Client: The target is a two-component response regulator, or one domain of it: MKILIVDDESLIRELILQIIDELEDMDIETIEACDGVEGLELIKKEKPDIVLLDIMMPKMSGFEICRILQKEPPSWDMKVVMLTAKGQEIDKQTAKELGVKWYITKPFKIDDIIKLLKELTEVH

The starting binder is a nanobody: EVQLVESGGGLVQAGGSLRLFCAASGFTSSIRLTAWLRQAPGKRREWVAYITRRGRIKYADSVRDRFTISRDNAKNTVSLQMNSLKPEDTAIYFCAALVLEDREEQGSLDIHDHWGQGTQVTVSS

The predicted pose of the binder on its target:
């Protein structure tokens, strides 16, 4: 399973990587992007199964990436999880318009991330 | 439980050096990552450097090539060697830890629960 982490903050990406490392019984490959442009490029190149996508990034926001993906959906079953900051929560209408089904609020609780990743991988 | 105590702060002239120490006690085998963060007056807290249990090291761009993070497992300490200090480095420096407790008994982790009280670094011009 391949997970792409798109967040402009190196410590945030590292915290997520440490959490994923706890999932030893899952064969997980991780890829990082430090901005939205790199994130979109790696979506196309690497075809990840799960994208953990920060909203507020330089060059291209997570919202812009979601809009692009709605217009040109991936040919594989790619799941997008939005990473939101406290006070920048997505309202239900915006989430529906962008096709967002999953989100996690910063600062993270590790259990919330583990629980979500297990849920997303158990679908098959 | 993990407790963190910072030390080594002080007043130094620009261009000078300081070494900070983060001493960990308690269930230190549960530490997955130790980070140095700093908060200047009127600014948001920002990360400075971190070292993972497996030895991955990262620095913020503003301190790259001037600061060095290292770990002494025998003493349960993480240190930050700060060279070529600038007035912009003036801040309270905190260490923080991502802690893994026995997952069979707890099942959750929270990165923000393990912070020291901080040590002041002042760099005069």
């Amino acid at each position: 399973m391949k997970i792409l982490i798109v967040d402009d903050e190196s410590l945030i990406r590292e915290l997520i990587l440490q959490i994923i490392d706890e999932l030893e019984d899952m064969d997980i490959e991780t890829i990082e992007a430090c901005d939205g442009v790199e994130g979109l490029e790696l979506i196309k190149k690497e075809k990840p199964d799960i994208v953990l996508l920060d909203i507020m990034m330089p060059k291209m926001s997570g919202f812009e990436i979601c809009r692009i993906l709605q217009k040109e959906p991936p040919s594989w079953d790619m799941k997008v999880v939005m990473l939101t900051a406290k006070g920048q929560e997505i309202d239900k209408q915006t989430a529906k318009e962008l096709g967002v089904k999953w989100y996690i609020t910063k600062p993270f609780k590790i259990d919330d991330i583990i629980k979500l990743l297990k849920e997303l991988t158990e679908v098959h | 439980e993990v407790q963190l105590v910072e030390s080594g702060g002080g007043l130094v002239q620009a261009g000078g050096s300081l070494r900070l120490f983060c001493a960990a006690s308690g269930f230190t085998s549960s530490i997955r990552l130790t980070a140095w963060l700093r908060q200047a007056p009127g600014k948001r807290r920002e990360w400075v450097a971190y070292i993972t249990r497996r030895g991955r090291i990262k620095y913020a761009d503003s301190v790259r090539d001037r600061f060095t993070i290292s770990r002494d497992n025998a003493k349960n300490t993480v240190s930050l060697q700060m060279n070529s200090l600038k007035p912009e480095d003036t801040a309270i420096y905190f260490c923080a830890a991502l802690v893994l407790e026995d997952r069979e008994e707890q099942g959750s982790l929270d990165i923000h629960d393990h912070w020291g009280q901080g040590t002041q670094v002042t760099v005069s011009s």

Where do they meet?

Consultant: Mainly along a target helix that carries hydrophobic L11 and L15 beside acidic E14, D21 and E22. The nanobody's CDR1, CDR2 and framework residue W47 lie against that helix, while CDR3 touches it and also reaches target I110. Numbering runs sequentially along each chain, not by an antibody scheme. All structures and outcomes here are computed, and none is confirmed by experiment.

Client: What happens with L33→I in CDR1 and Y50→Q in CDR2?

Consultant: Predicted binding is greatly reduced. In the starting design, binder L33 and Y50 both rest against target L11 and E14, and Y50 hydrogen bonds to E14. The variant has no reliable pose, so I can only infer that losing the aromatic ring, reshaping the leucine, or both, spoils that fit.

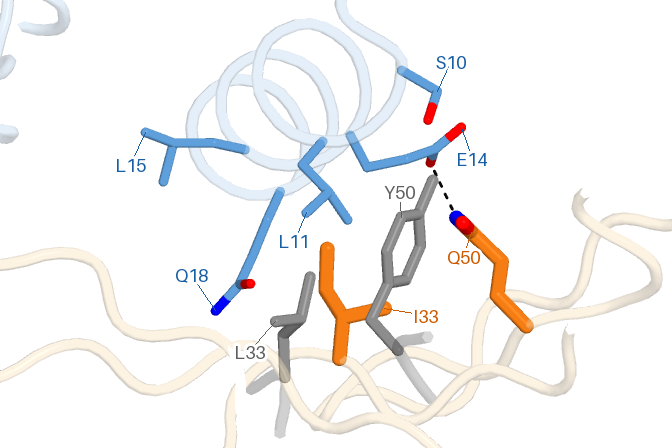
L33→I and Y50→Q near target L11 and E14, with old side chains in gray, new ones in orange and target residues in blue. Each close-up shows one of several predicted models, with close polar atoms joined by dashes; the discussion ignores those that don't recur across predictions.

Client: And L109→V with I111→T, both in CDR3?

Consultant: That variant comes out behind the start in the prediction. Binder L109 ordinarily contacts target I110, and binder I111 contacts target L15. Valine is shorter and threonine more polar, so they may cover these hydrophobic residues less well, though their placement is uncertain.

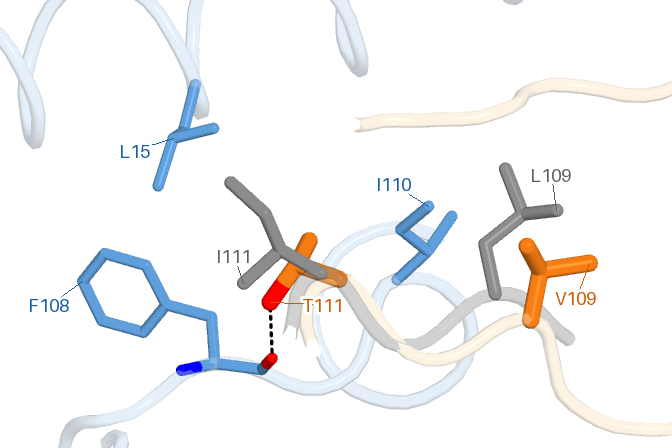
L109→V and I111→T with target L15, F108 and I110.

Client: What about R103→H and I111→F in the same loop?

Consultant: It is a poorer predicted binder than the start. Binder R103 forms a salt bridge with target E22, which a mostly neutral histidine is unlikely to keep. Phenylalanine stays hydrophobic but may fit badly beside target L15. No dependable pose emerges to test either idea.

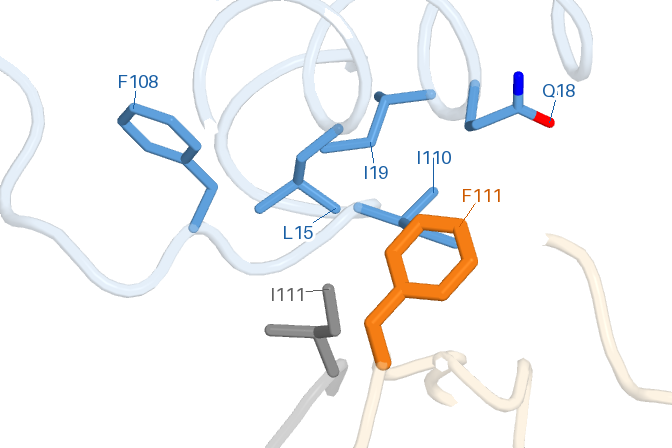
I111→F with target L15, Q18, I19, F108 and I110.

Client: How does K58→E in CDR2 fare with D110→E in CDR3?

Consultant: It is far inferior to the start by the score, and its binding mode is unresolved. The old contacts don't explain this. Binder K58 sits near the like charge of target R13, where an acid might seem welcome, and binder D110 only grazes target F108.

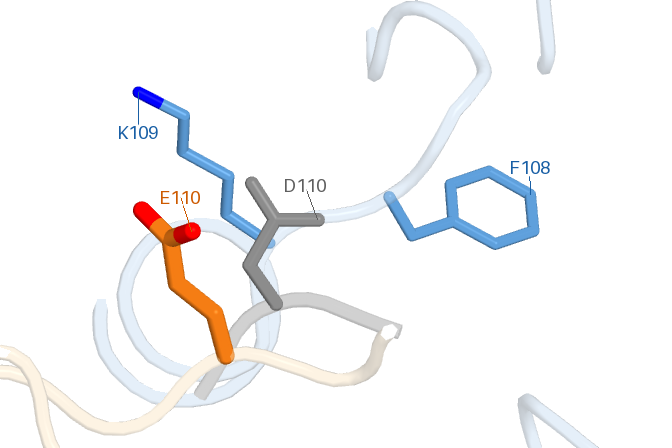
Binder edit D110→E beside target F108 and K109.

Client: Take L33→G in CDR1 and S108→K in CDR3.

Consultant: The pair is computed to be strongly unfavorable. Glycine removes the side chain that lies against target L11 and E14, while binder S108 has no stable contact to lose. Lost packing is a plausible cause, but the complex can't be modelled with confidence, and the lysine may contribute.

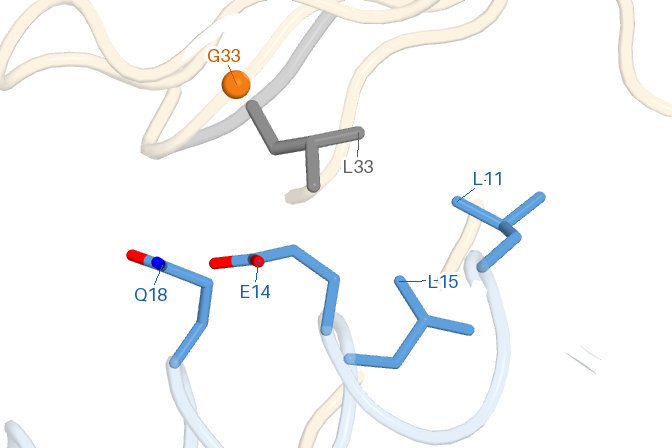
L33→G near target L11 and E14, with the variant laid onto the earlier design's pose.

Client: What do Y50→K and R54→N do in CDR2?

Consultant: They leave the variant far behind the start in the prediction. It gives up the tyrosine ring on target L11 and E14, along with the arginine that pairs with target D21. Lysine could in principle pair with E14, but no convincing arrangement appears.

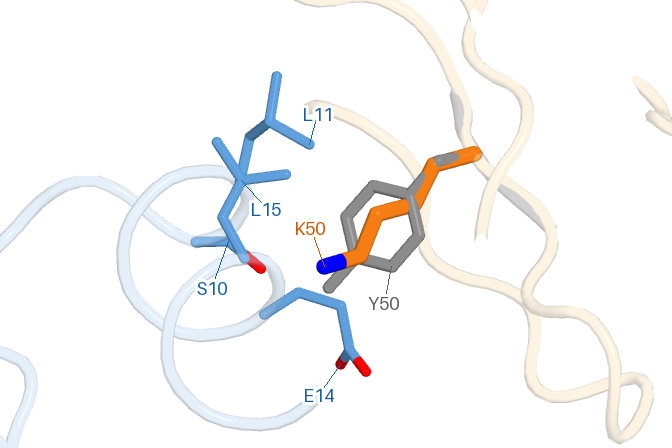
Y50→K near target S10, L11 and E14, with the variant overlaid on the earlier design's pose.

Client: Staying in CDR2, how about T52→S and R56→H?

Consultant: Predicted binding is sharply reduced. Binder T52 nestles against target E14 and Q18, and R56 makes a salt bridge to E14. The variant can't be placed reliably, but removing a methyl group and a positive charge probably loosens the hold around that glutamate.

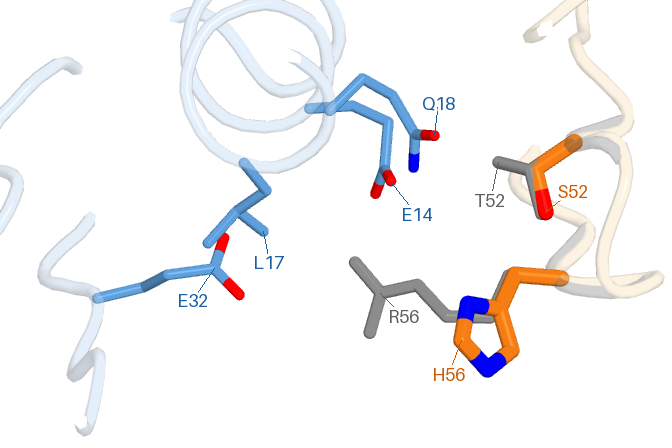
T52→S and R56→H with target E14, L17, Q18 and E32, the variant laid onto the earlier design's pose.

Client: And R56→Y in CDR2 with R103→S in CDR3?

Consultant: This is a much poorer predicted binder than the start, with no settled pose. These arginines pair with target E14 and E22, respectively. Both replacements are neutral, so weaker attraction to the acidic helix is a reasonable inference.

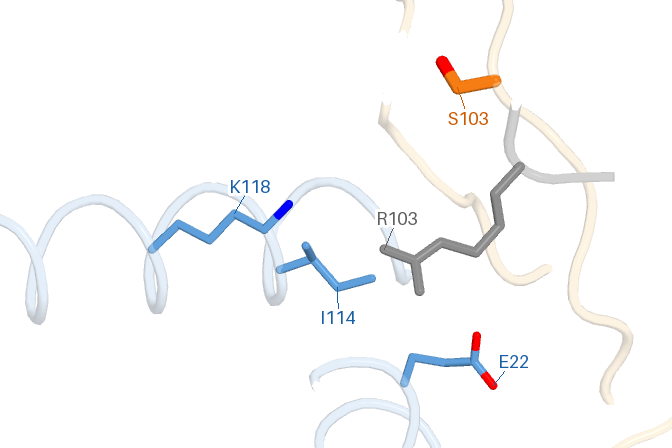
R103→S with target E22, I114 and K118, the variant superimposed on the earlier design's pose.

Client: What comes of E105→I and S108→P in CDR3?

Consultant: Predicted binding is greatly improved, making this the best design so far, and both edits carry forward. Neither old residue has a steady partner. Now binder I105 lies against target L15, F108 and I110, and its backbone hydrogen bonds to that of F108. Binder P108 meets target E9, L11 and I12. Isoleucine probably suits this hydrophobic patch better than a charged glutamate, and proline may steady the loop, but their effects can't be separated.

The pose also shifts. Binder L100 gains target Q18, and D102 hydrogen bonds to the backbone of target I110 and D111. Meanwhile, binder L33 leaves target L11, and binder L109 leaves target I110.

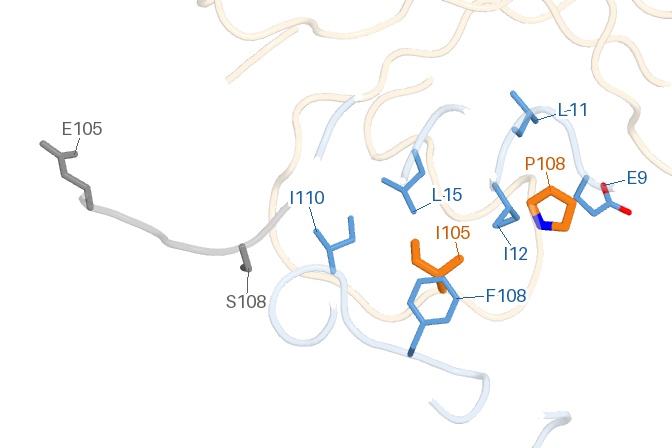
E105→I and S108→P with target E9, L11, I12, L15, F108 and I110, the old binder laid onto the new pose.

Client: On that design, what about L98→I and D102→P in CDR3?

Consultant: The variant is inferior by the score. Binder L98 touches target L15 and Q18, whereas isoleucine, branching closer to the backbone, keeps no regular contact. P102 still meets target D111 but lacks the aspartate's hydrogen bonds to the target backbone, and neighboring R103 stops packing against target I110. Any of these losses could matter.

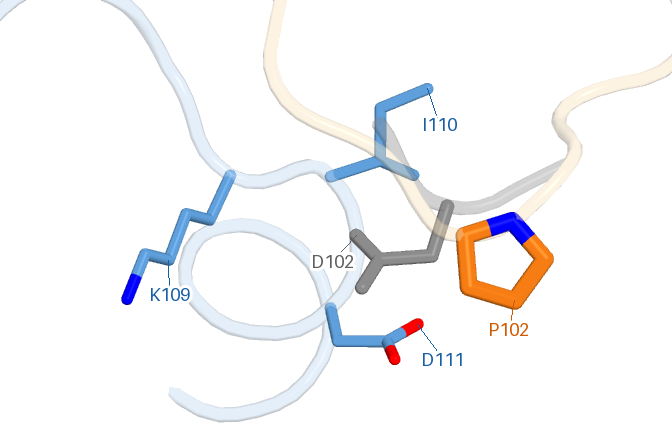
D102→P beside target K109, I110 and D111.

Client: How does Y50→K in CDR2 do when paired with L100→V in CDR3?

Consultant: It falls far behind the best design so far in the prediction. The binder shifts, and K50 pairs with target D21, replacing the tyrosine's contacts with S10, L11 and E14. Where L100 lies along target Q18, I19 and E22, valine merely brushes I110. Binder R54 gains target E24, but W47 loses S10 and L11, and R56 loses its bridge to E14. A new salt bridge apparently can't repay so much disruption.

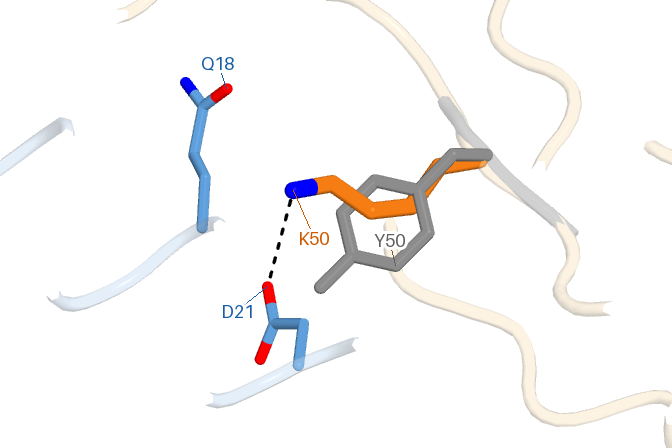
Y50→K with target Q18 and D21, the old binder laid onto the new pose.

Client: Consider R32→Y in CDR1 and Q106→R in CDR3.

Consultant: Together they are computed to be highly unfavorable. In the best design so far, binder R32 leans on target Q18 and forms salt bridges with D21 and E22, while Q106 contacts target P107. Tyrosine can't supply that charge, which may be the trouble, although the new geometry is too uncertain to clear the added arginine.

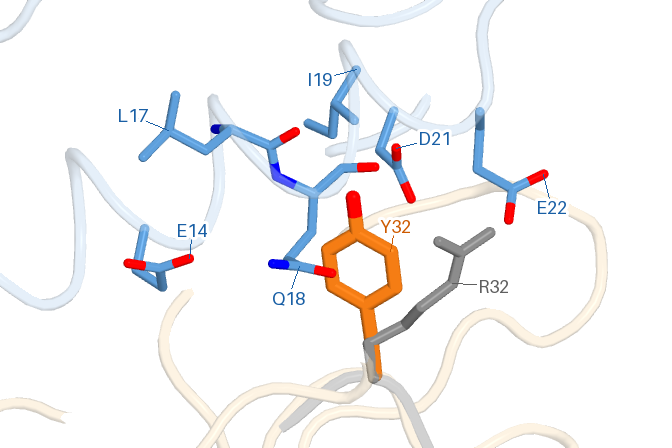
R32→Y near target Q18, D21 and E22, with the variant laid onto the earlier design's pose.

Client: What about R103→Y and G107→W in CDR3?

Consultant: Predicted binding is heavily reduced, and no trustworthy pose remains. In the best design so far, binder R103 packs against target I110 and shares a backbone hydrogen bond with it, while G107 skims target I12. Tryptophan may crowd that spot or block a turn that glycine allows, and tyrosine may disturb the backbone pairing.

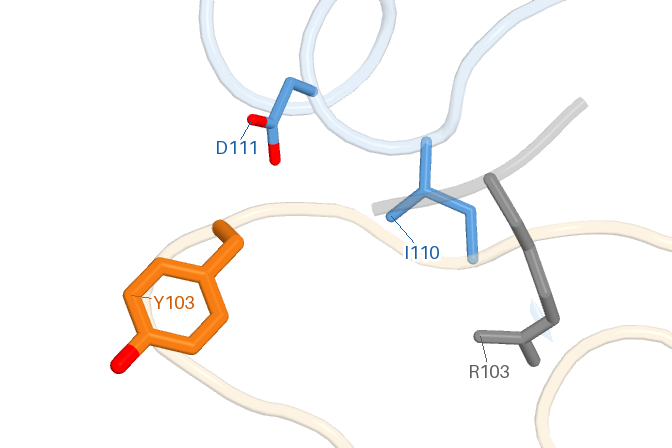
R103→Y near target I110 and D111, with the variant overlaid on the earlier design's pose.

Client: And R56→K in CDR2 with V99→T in CDR3?

Consultant: This variant comes out ahead in the prediction and becomes the best design so far, so both edits stay. Lysine keeps the salt bridges that arginine makes to target E14 and E32 in this pose, and adds packing against E14. T99 lightly touches target I110, where valine has no lasting contact. Binder W47's packing and Y50's hydrogen bond with target S10 drop out, as does binder E104's packing against target K109. A closer fit with the charge preserved may explain the gain, but neither edit is tested alone.

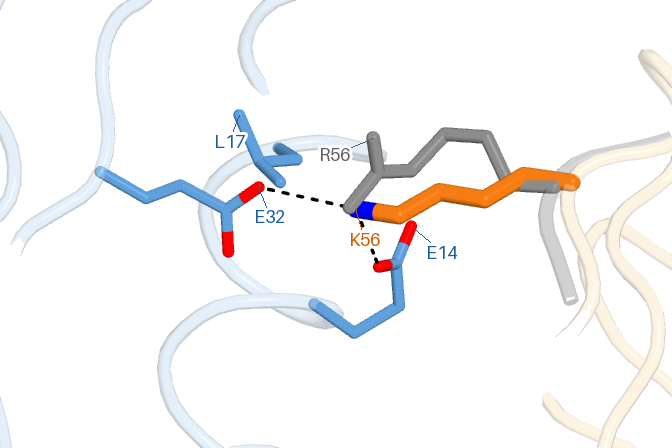
R56→K with target E14, L17 and E32.

Client: How do R103→D and I111→L in CDR3 compare with that?

Consultant: They give a far poorer predicted binder, with no well-defined pose. Aspartate reverses the charge at a position that contacts target I110, and might be repelled by target D111 next door. Binder I111 fits against target L11 and L15, where leucine's different branching could matter.

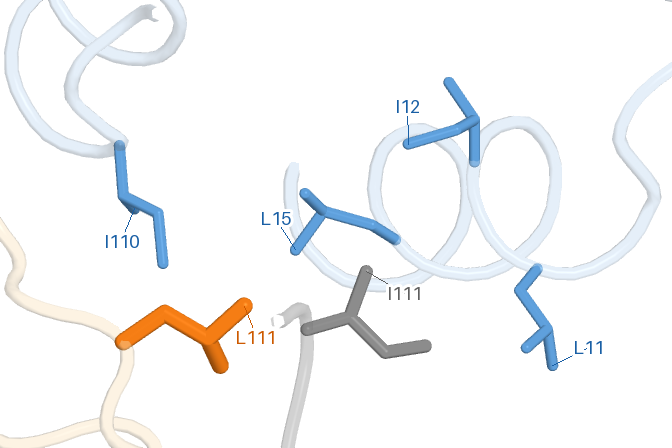
I111→L with target L11, I12, L15 and I110, the variant laid onto the earlier design's pose.

Client: What happens with E104→I and H112→F in CDR3?

Consultant: The variant is superior by the score to the best design so far, and both edits are kept. Binder E104 only skirts target P107, F108 and K109, whereas isoleucine settles against P107. Likewise, binder H112 hardly reaches target L11, whereas phenylalanine packs against it. Binder Y50 also regains its hydrogen bond to target S10. Nonpolar side chains plausibly cover these hydrophobic spots better.

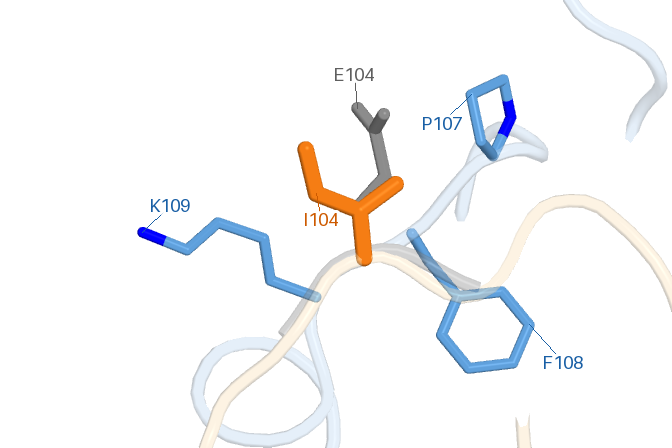
E104→I beside target P107, F108 and K109.

Client: Which design is best overall?

Consultant: That one, a far better predicted binder than the start. It carries R56→K, V99→T, E104→I, E105→I, S108→P and H112→F: EVQLVESGGGLVQAGGSLRLFCAASGFTSSIRLTAWLRQAPGKRREWVAYITRRGKIKYADSVRDRFTISRDNAKNTVSLQMNSLKPEDTAIYFCAALTLEDRIIQGPLDIFDHWGQGTQVTVSS

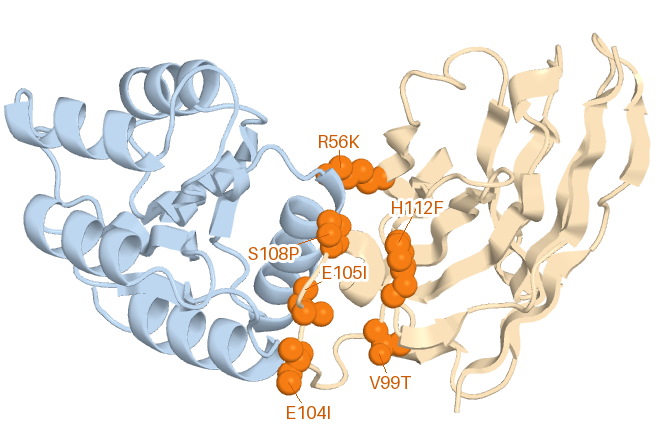
The whole final complex, with the target in pale blue, the binder in pale orange and side chains that differ from the start as orange spheres.

Client: So what does this target want from a binder?

Consultant: The predictions favor positive charge facing its acidic residues: binder R32 at target D21 and E22, R54 at D21, and K56 at E14 and E32. They favor tyrosine at binder position 50, both packing and hydrogen bonding, with L33, W47 and T52 helping to cover target S10, L11 and E14.

In CDR3 they favor nonpolar side chains. Binder L98, L100, P108, I111 and F112 line the helix, I104 meets target P107, and I105 spans target L15, F108 and I110. Binder D102, R103 and I105 also hydrogen bond to the target backbone between F108 and D111.

Since the edits come in pairs, individual preferences remain inferences. Still, the predictions argue against removing the positive charges that face the acids, replacing Y50, shrinking or reshaping L33, L98, L100 or I111, swapping out D102 or R103, and adding bulk at G107.